Q: Which surface of the target does this binder cover?

A: The target is the ribonuclease P protein component from Atribacterota. The binder, an antibody Fv, covers a helix near its N-terminus and the neighbouring strands, where charged and aromatic side chains mingle. All structures and binding effects here come from computation, and none has been measured.

Q: Here is the target sequence: MMETLKSKKDFDRIFSDGKKVDLPPIRMWFFEKESGFLRVCFVGRSKKAVCRNRIKRRLREAFRQHFYDRFREKSVDVIFFSDERLLDEDFKVIIEKMSKLLEENLG

And here is the starting Fv: VH: EVQLVQSGAEVKKPGSSVKVSCKASGGNFRKYQDSWVRQAPGQGLEWMGVIHHRYGTINYAQKFQGRVTITADESTSTAYMELSSLRSEDTAVYYCARKRVGENNFWYWGQGTLVTVSS VL: NFMLTQPHSVSESPGKTVTISCTRSSGSDLLAVVQWYQQRPGSAPTTVIYEDDERPSGVPDRFSGSIDSSSNSASLTISGLKTEDEADYYCQSLDVLLSHYVFGGGTKLTVL

Folding the sequences together gives this model.
Amino acid sequence: MMETLKSKKDFDRIFSDGKKVDLPPIRMWFFEKESGFLRVCFVGRSKKAVCRNRIKRRLREAFRQHFYDRFREKSVDVIFFSDERLLDEDFKVIIEKMSKLLEENLG
Amino acid sequence: EVQLVQSGAEVKKPGSSVKVSCKASGGNFRKYQDSWVRQAPGQGLEWMGVIHHRYGTINYAQKFQGRVTITADESTSTAYMELSSLRSEDTAVYYCARKRVGENNFWYWGQGTLVTVSS
Amino acid sequence: NFMLTQPHSVSESPGKTVTISCTRSSGSDLLAVVQWYQQRPGSAPTTVIYEDDERPSGVPDRFSGSIDSSSNSASLTISGLKTEDEADYYCQSLDVLLSHYVFGGGTKLTVL
């Protein structure tokens, strides 16, 4: 079970103190911490709630299925963000882009 | 406690550059980020950019992109802001403001550096 | 980018209560946390509220902060106004998409 960020203060900390890395349509923030384990959050941007939830679900499932076991014990907080462009992407492409983001920065 | 001491006031001609320093005493340099904030006479606070000392990464406000350069020297615990191609509208007090990583507030401010741009 | 809009000025009598608003101009459904700074003439800003409603040590409890998510706004409330509260007040937040800090335009508080 993946630990997630739950408070507005946690989000602010990651967005303000973390490192932002872009690989469109995916954006990743990460913040390396001195103790604790991975916390990960998925954010979707759309005017429609249905679309926001679909974006979040595609990001979450890509990470859960392919990367969680490798990264679960790293002392890092991570936010993955995307917008409606993600809904047009093949799931394999999402996995490939997420892999590049993670391996080049946390790997 | 952290104290931030900035370099002294400057008078500059249009088209020149200015470099303002902000020296920190106390604290672990890599546990902070430093922002530069200016205030023109009678005007509000305007954020210019930030350096994250831990990662060495920098973000600039779009308005200043291409004219502002923010740097730091960890060995002297000093941050710098250089603004080029100065215009009369750049006349302002320039502040450094420091935030501890993991906290959401600019707790520490320098005393401000007045930069006057006049012909 | 978004903007933080504050009234240009507010005034009220000593002993009364004033509320200064800070409204996000557009964008996401949620504000990042909001800070409030007090600035007196010739001085650097100082924090009176951070993380929406937290008061630093040494700031009187007559200063309070609040958030209204439905109107995408924050408020600074100062009760029991004193003449030393006369200052400029700025709200500040984060544009999370750009990772840029944003200050409101500032509010001049006059205590009559």

How are the residues named?

A: H: and L: mark the binder's heavy and light chains, and target residues have no prefix. Numbering runs sequentially along each chain. Every round is built on, and compared with, the best design so far, called the template.

Q: Round one is L:L31Y. What does it do?

A: L:L31, in CDR-L1, only grazes K8. With tyrosine, predicted affinity rises sharply, and this becomes the template. The ring lies against F11, F15 and V43, while its main chain hydrogen-bonds to that of D12. The larger aromatic side chain probably covers a hydrophobic patch that leucine leaves unused.

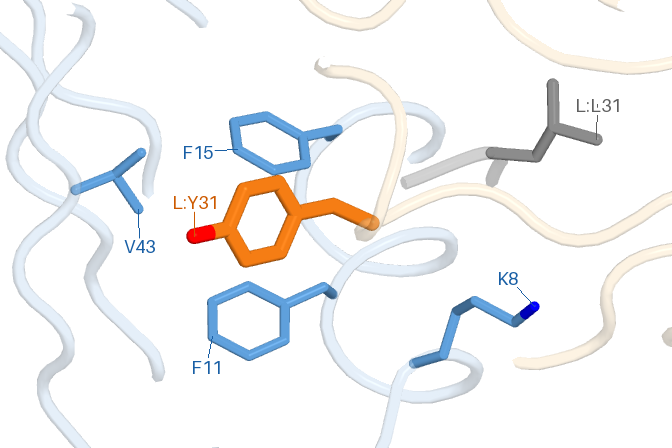
L:L31Y beside K8, F11, F15 and V43, with the old binder laid onto the new pose, the old side chain gray, the new one orange and target residues blue. Dashes in these pictures mark polar contacts in a single prediction; the discussion ignores those that don't recur across predictions.

Q: What about H:R54L/H:N104D/L:Y31F?

A: H:R54, in CDR-H2, rests on E32 and hydrogen-bonds to its backbone. H:N104, in CDR-H3, bonds to the K9 backbone and touches D12 and R13, and L:Y31 covers the hydrophobic patch. The modelled interface deteriorates badly, so the template stays. No reliable bound arrangement emerges, and this round cannot apportion blame among the replacements.

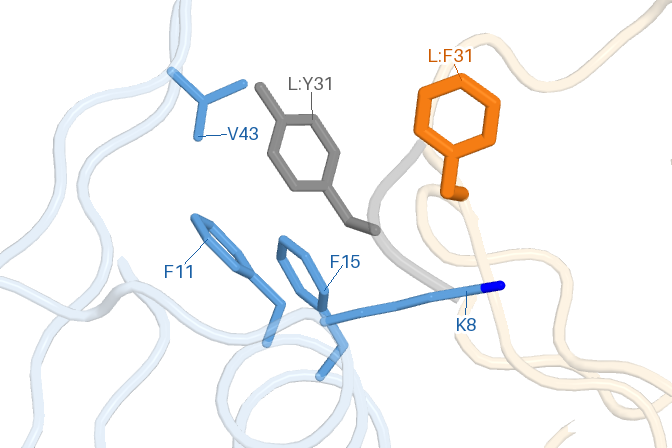
L:Y31F with K8, F11, F15 and V43.

Q: How does L:Y101T fare?

A: L:Y101, in CDR-L3, leans against S16. Threonine is predicted to weaken binding greatly and is dropped. The binder's placement becomes too uncertain to read contacts from, but a short, branched side chain may simply fail to reach the helix.

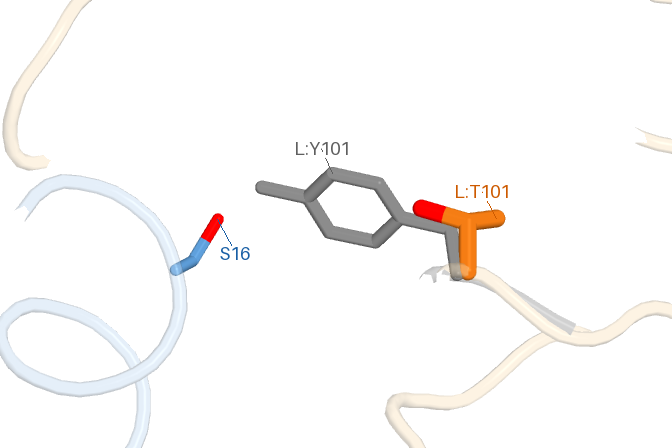
L:Y101T next to S16.

Q: And H:H52N?

A: H:H52, in CDR-H2, brushes S16 and D17. Predicted affinity is essentially unchanged, and the template keeps histidine. Asparagine hydrogen-bonds to the D17 backbone, and H:Y55 gains contact with G18. The new bond may only repay the cost of taking those polar groups out of water.

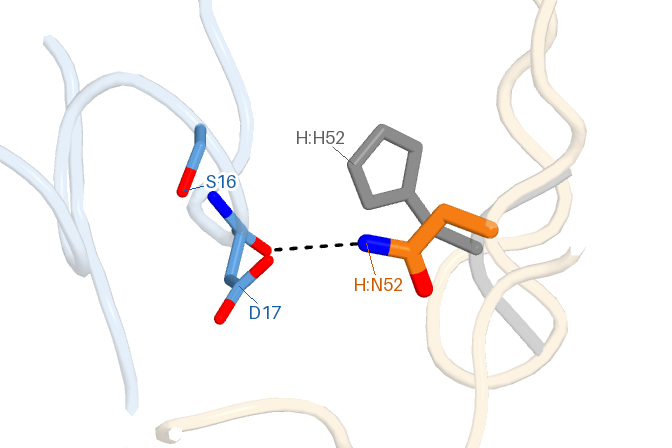
H:H52N alongside S16 and D17.

Q: Round five is L:V96P. What happens?

A: L:V96, in CDR-L3, sits against F15. The modelled interface holds about level, so valine stays. Proline meets F15 too, suggesting that either compact nonpolar residue can serve here.

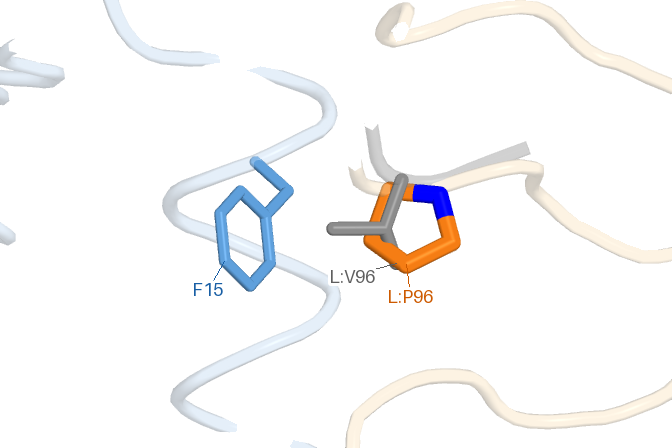
L:V96P beside F15.

Q: What follows from L:D52Y?

A: L:D52, in CDR-L2, forms a salt bridge with K8. Predicted affinity is much lower, and the replacement is set aside. Tyrosine hardly reaches K8. Elsewhere, L:L30 gains V43 and L:Y31 trades F11 for K8, while H:N104 loses its K9 bond and D12 contact. Removing the charge pair seems to unsettle the fit along the helix.

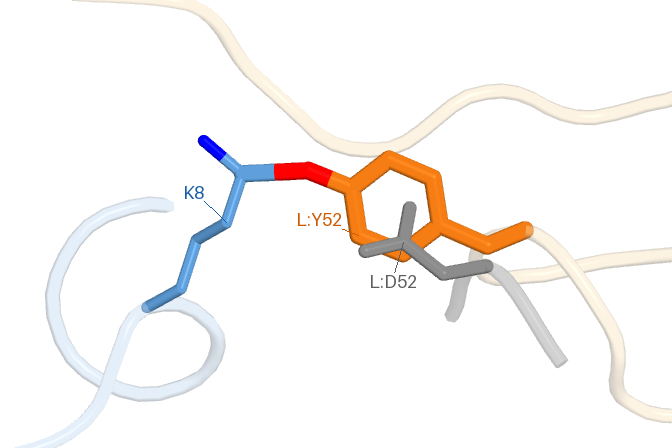
L:D52Y near K8.

Q: What is the prediction for H:T57I/H:V101I/L:S99N?

A: H:T57 touches K19, H:V101 lies against D17 and F31, and L:S99 hydrogen-bonds to W29 and the F15 backbone. Predicted affinity falls steeply, leaving the template as it is. There is no trustworthy model of this complex. Each new side chain is larger, so crowding is plausible, but no single cause can be identified.

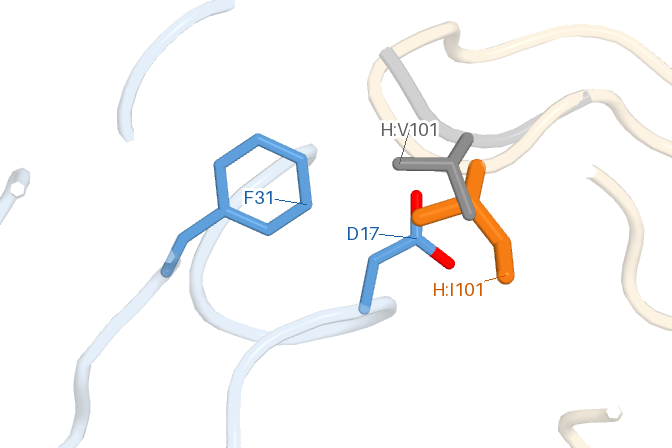
H:V101I with D17 and F31.

Q: Round eight combines H:R54K/H:N104D/L:A32G. How does it compare?

A: H:R54 holds E32, H:N104 contacts K9, D12 and R13, and L:A32 skims K8 and D12. The combination is predicted to weaken binding severely and is not kept. Lysine preserves the E32 backbone bond and touches F31 and E32, and glycine still skims the same residues. However, H:D104 puts a negative charge near D12. L:Y31 also loses V43 and its D12 backbone bond, and L:V33 loses K9. Charge repulsion, a looser CDR-L1 or both could be responsible.

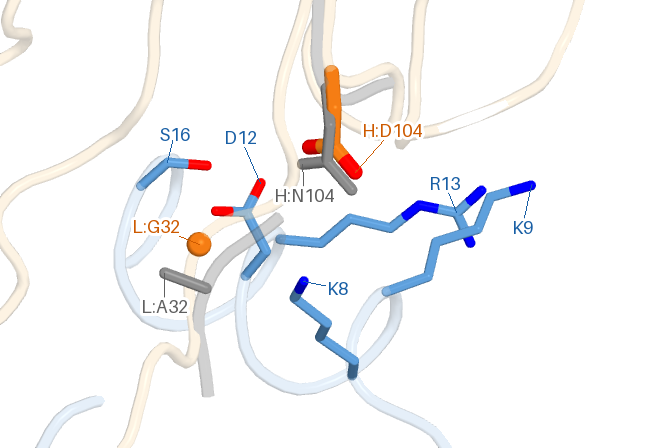
H:N104D and L:A32G among K8, K9, D12, R13 and S16.

Q: What does H:N104D do alone?

A: The asparagine bonds to the K9 backbone and lies against D12 and R13. With aspartate, predicted affinity is far lower, so asparagine stays. No dependable pose results, but aspartate's side chain cannot donate that hydrogen bond and probably repels D12. This replacement could account for rounds two and eight, although that does not clear its companions there.

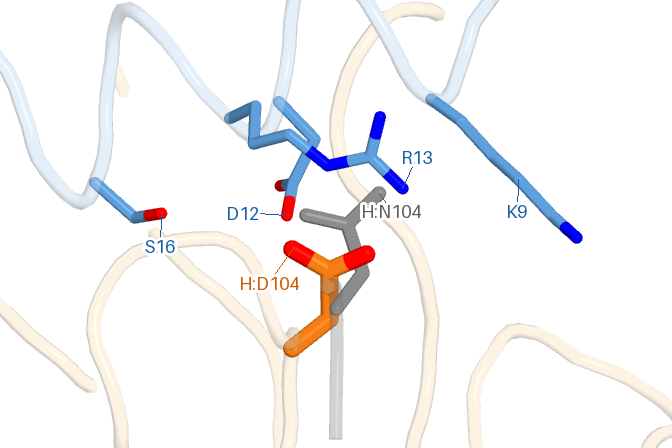
H:N104D with K9, D12, R13 and S16.

Q: And next door, H:N105R?

A: H:N105 has no persistent contact with the target. The modelled interface improves greatly, and arginine joins L:Y31 in the template. It forms salt bridges with D12 and D17 and lies along D12 and R13. Pairing with the acids apparently outweighs the nearby positive charge of R13.

Around it, H:Y55 gains G18 contact and a hydrogen bond to E32, and the L:A32 backbone bonds to K8. H:Q33 gives up its D17 bond, and H:N104 its K9 bond and D12 contact. That these can be spared hints that charge is the main trouble with H:N104D.

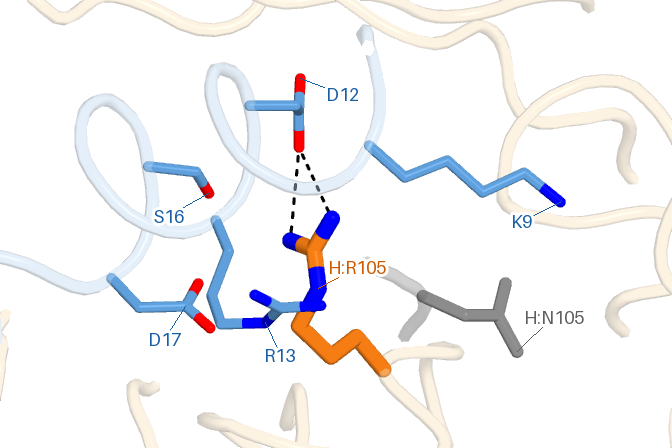
H:N105R with K9, D12, R13, S16 and D17, the old binder laid onto the new pose.

Q: What comes of L:H100Q?

A: L:H100, in CDR-L3, does not steadily engage the target. Predicted affinity stays about the same, and histidine remains. Glutamine makes no lasting contact either, which probably explains the indifference.

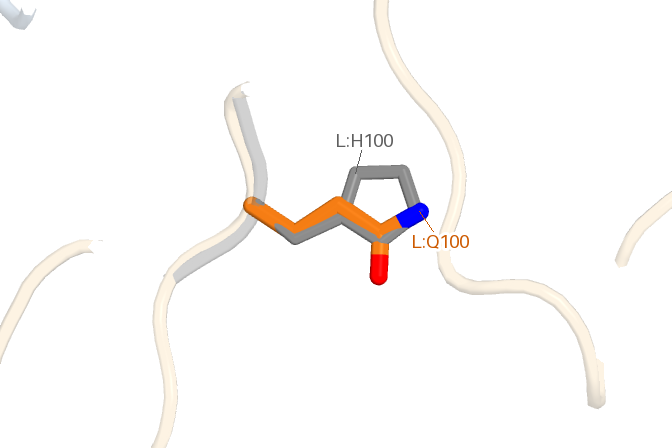
L:H100Q, with no target residue close enough to draw.

Q: Round twelve is H:Q33T. What is its effect?

A: H:Q33, in CDR-H1, hydrogen-bonds to the S16 backbone. Predicted affinity falls, so glutamine is retained. Threonine merely brushes D17, and L:Y101 loses the hydrogen bond it makes to S16 in this template. Glutamine's length is probably needed to span the gap.

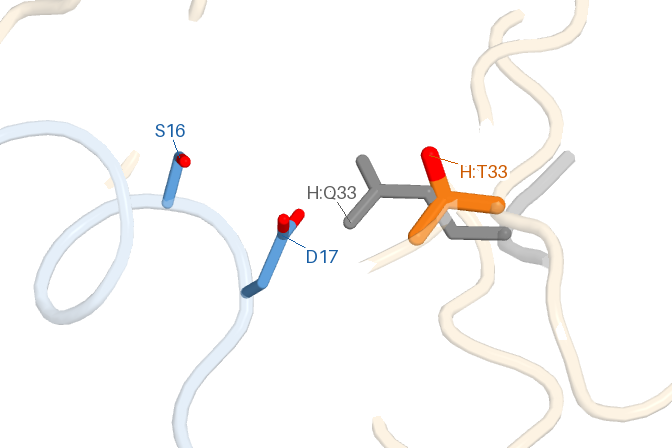
H:Q33T beside S16 and D17.

Q: How about L:L97K/L:S99Y/L:Y101P?

A: L:L97 rests on R45 and F81, with its backbone bonded to R27. L:S99 now only grazes K20 and W29, and L:Y101 bonds to S16. The modelled interface deteriorates sharply, and none of these is carried forward. L:Y99 settles against F15 and W29, but the lysine and proline make no stable contact. L:L94 also loses S16, L:V96 loses F15, and L:D53 loses a salt bridge to K9. Much of CDR-L3 appears displaced. That fits the sensitivity of L:Y101 in round three, though the individual effects cannot be separated.

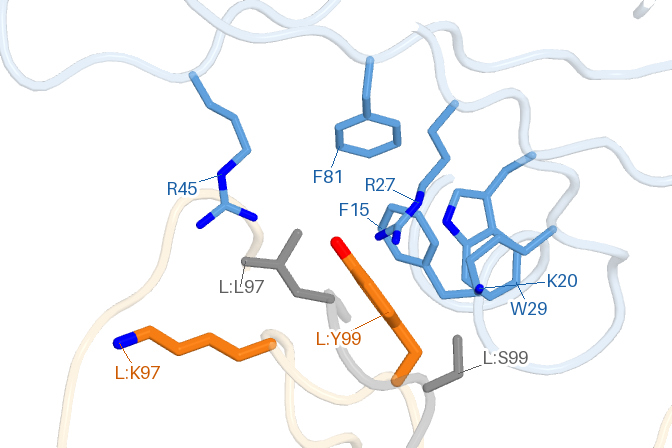
L:S99Y and L:L97K with F15, K20, R27, W29, R45 and F81.

Q: What does H:R54W change?

A: In this template, H:R54 touches F31 and bonds to the E32 backbone. Predicted affinity hardly moves, and arginine stays. Tryptophan also hydrogen-bonds to E32, so a donor here may matter more than a positive charge.

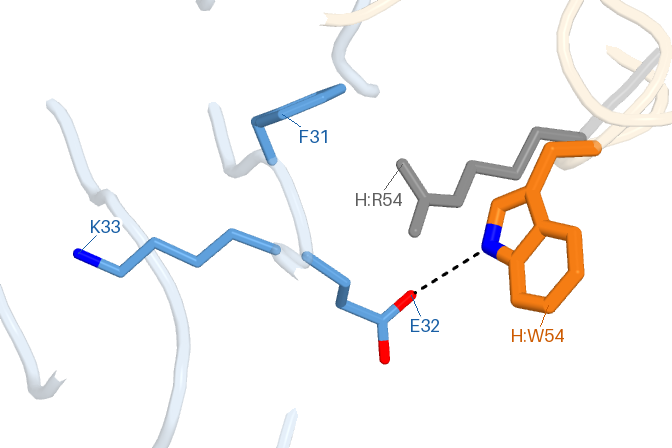
H:R54W near F31, E32 and K33.

Q: And H:H52N/H:R54K/L:S28D?

A: H:H52 lightly touches S16, D17 and G18, H:R54 engages F31 and the E32 backbone, and L:S28 has no regular partner on the target. Predicted affinity is higher, and this becomes the template. Asparagine bonds to the D17 backbone, while lysine lies against F31 and E32 and keeps the backbone bond. L:D28 makes no lasting contact. The CDR-H2 replacements may fit well together, but H:H52N is neutral alone on an earlier template and the others never appear singly, so the credit belongs to the set.

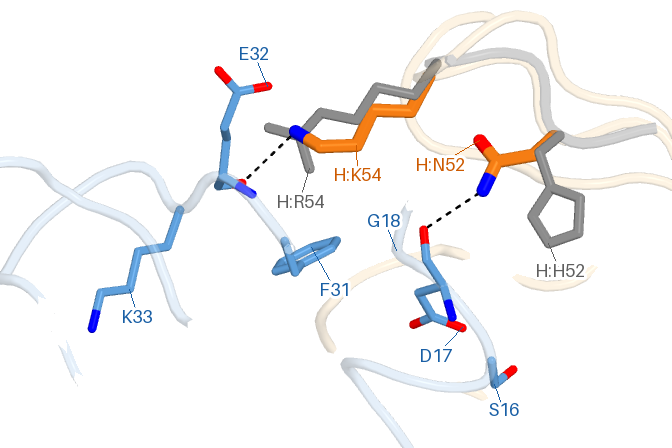
H:R54K and H:H52N with S16, D17, G18, F31, E32 and K33.

Q: Which design comes out best overall?

A: The one carrying H:H52N/H:R54K/H:N105R/L:S28D/L:L31Y. Its predicted affinity is far higher than that of the starting Fv, and its interface is modelled with confidence.

Its sequence is: VH: EVQLVQSGAEVKKPGSSVKVSCKASGGNFRKYQDSWVRQAPGQGLEWMGVINHKYGTINYAQKFQGRVTITADESTSTAYMELSSLRSEDTAVYYCARKRVGENRFWYWGQGTLVTVSS VL: NFMLTQPHSVSESPGKTVTISCTRSSGDDLYAVVQWYQQRPGSAPTTVIYEDDERPSGVPDRFSGSIDSSSNSASLTISGLKTEDEADYYCQSLDVLLSHYVFGGGTKLTVL

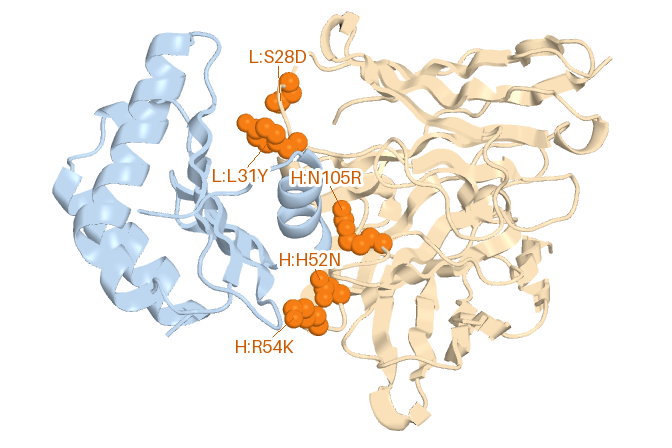
The whole final complex, with the target pale blue, the binder pale orange and side chains that differ from the start as orange spheres.

Q: What does this target want from a binder?

A: The predictions most clearly favor an aromatic ring, L:Y31, over F11, F15 and V43, and a long cation, H:R105, reaching D12 and D17. They also favor keeping acidic L:D52 opposite K8, and side chains long enough to meet S16, namely H:Q33 and L:Y101. Nonpolar L:L94, L:V96 and L:L97 cover the region around F15, W29 and F81 in the model, with proline tolerated in place of L:V96. In CDR-H2, the donors H:N52 and H:K54 suit the backbone of D17 and E32, though their predicted benefit appears only as a set with L:D28.

The predictions argue against an acid in place of H:N104 beside D12, against trading the K8 salt bridge for an aromatic ring, and against shortening the side chains that reach S16. A new contact alone, such as an extra hydrogen bond, need not raise predicted affinity.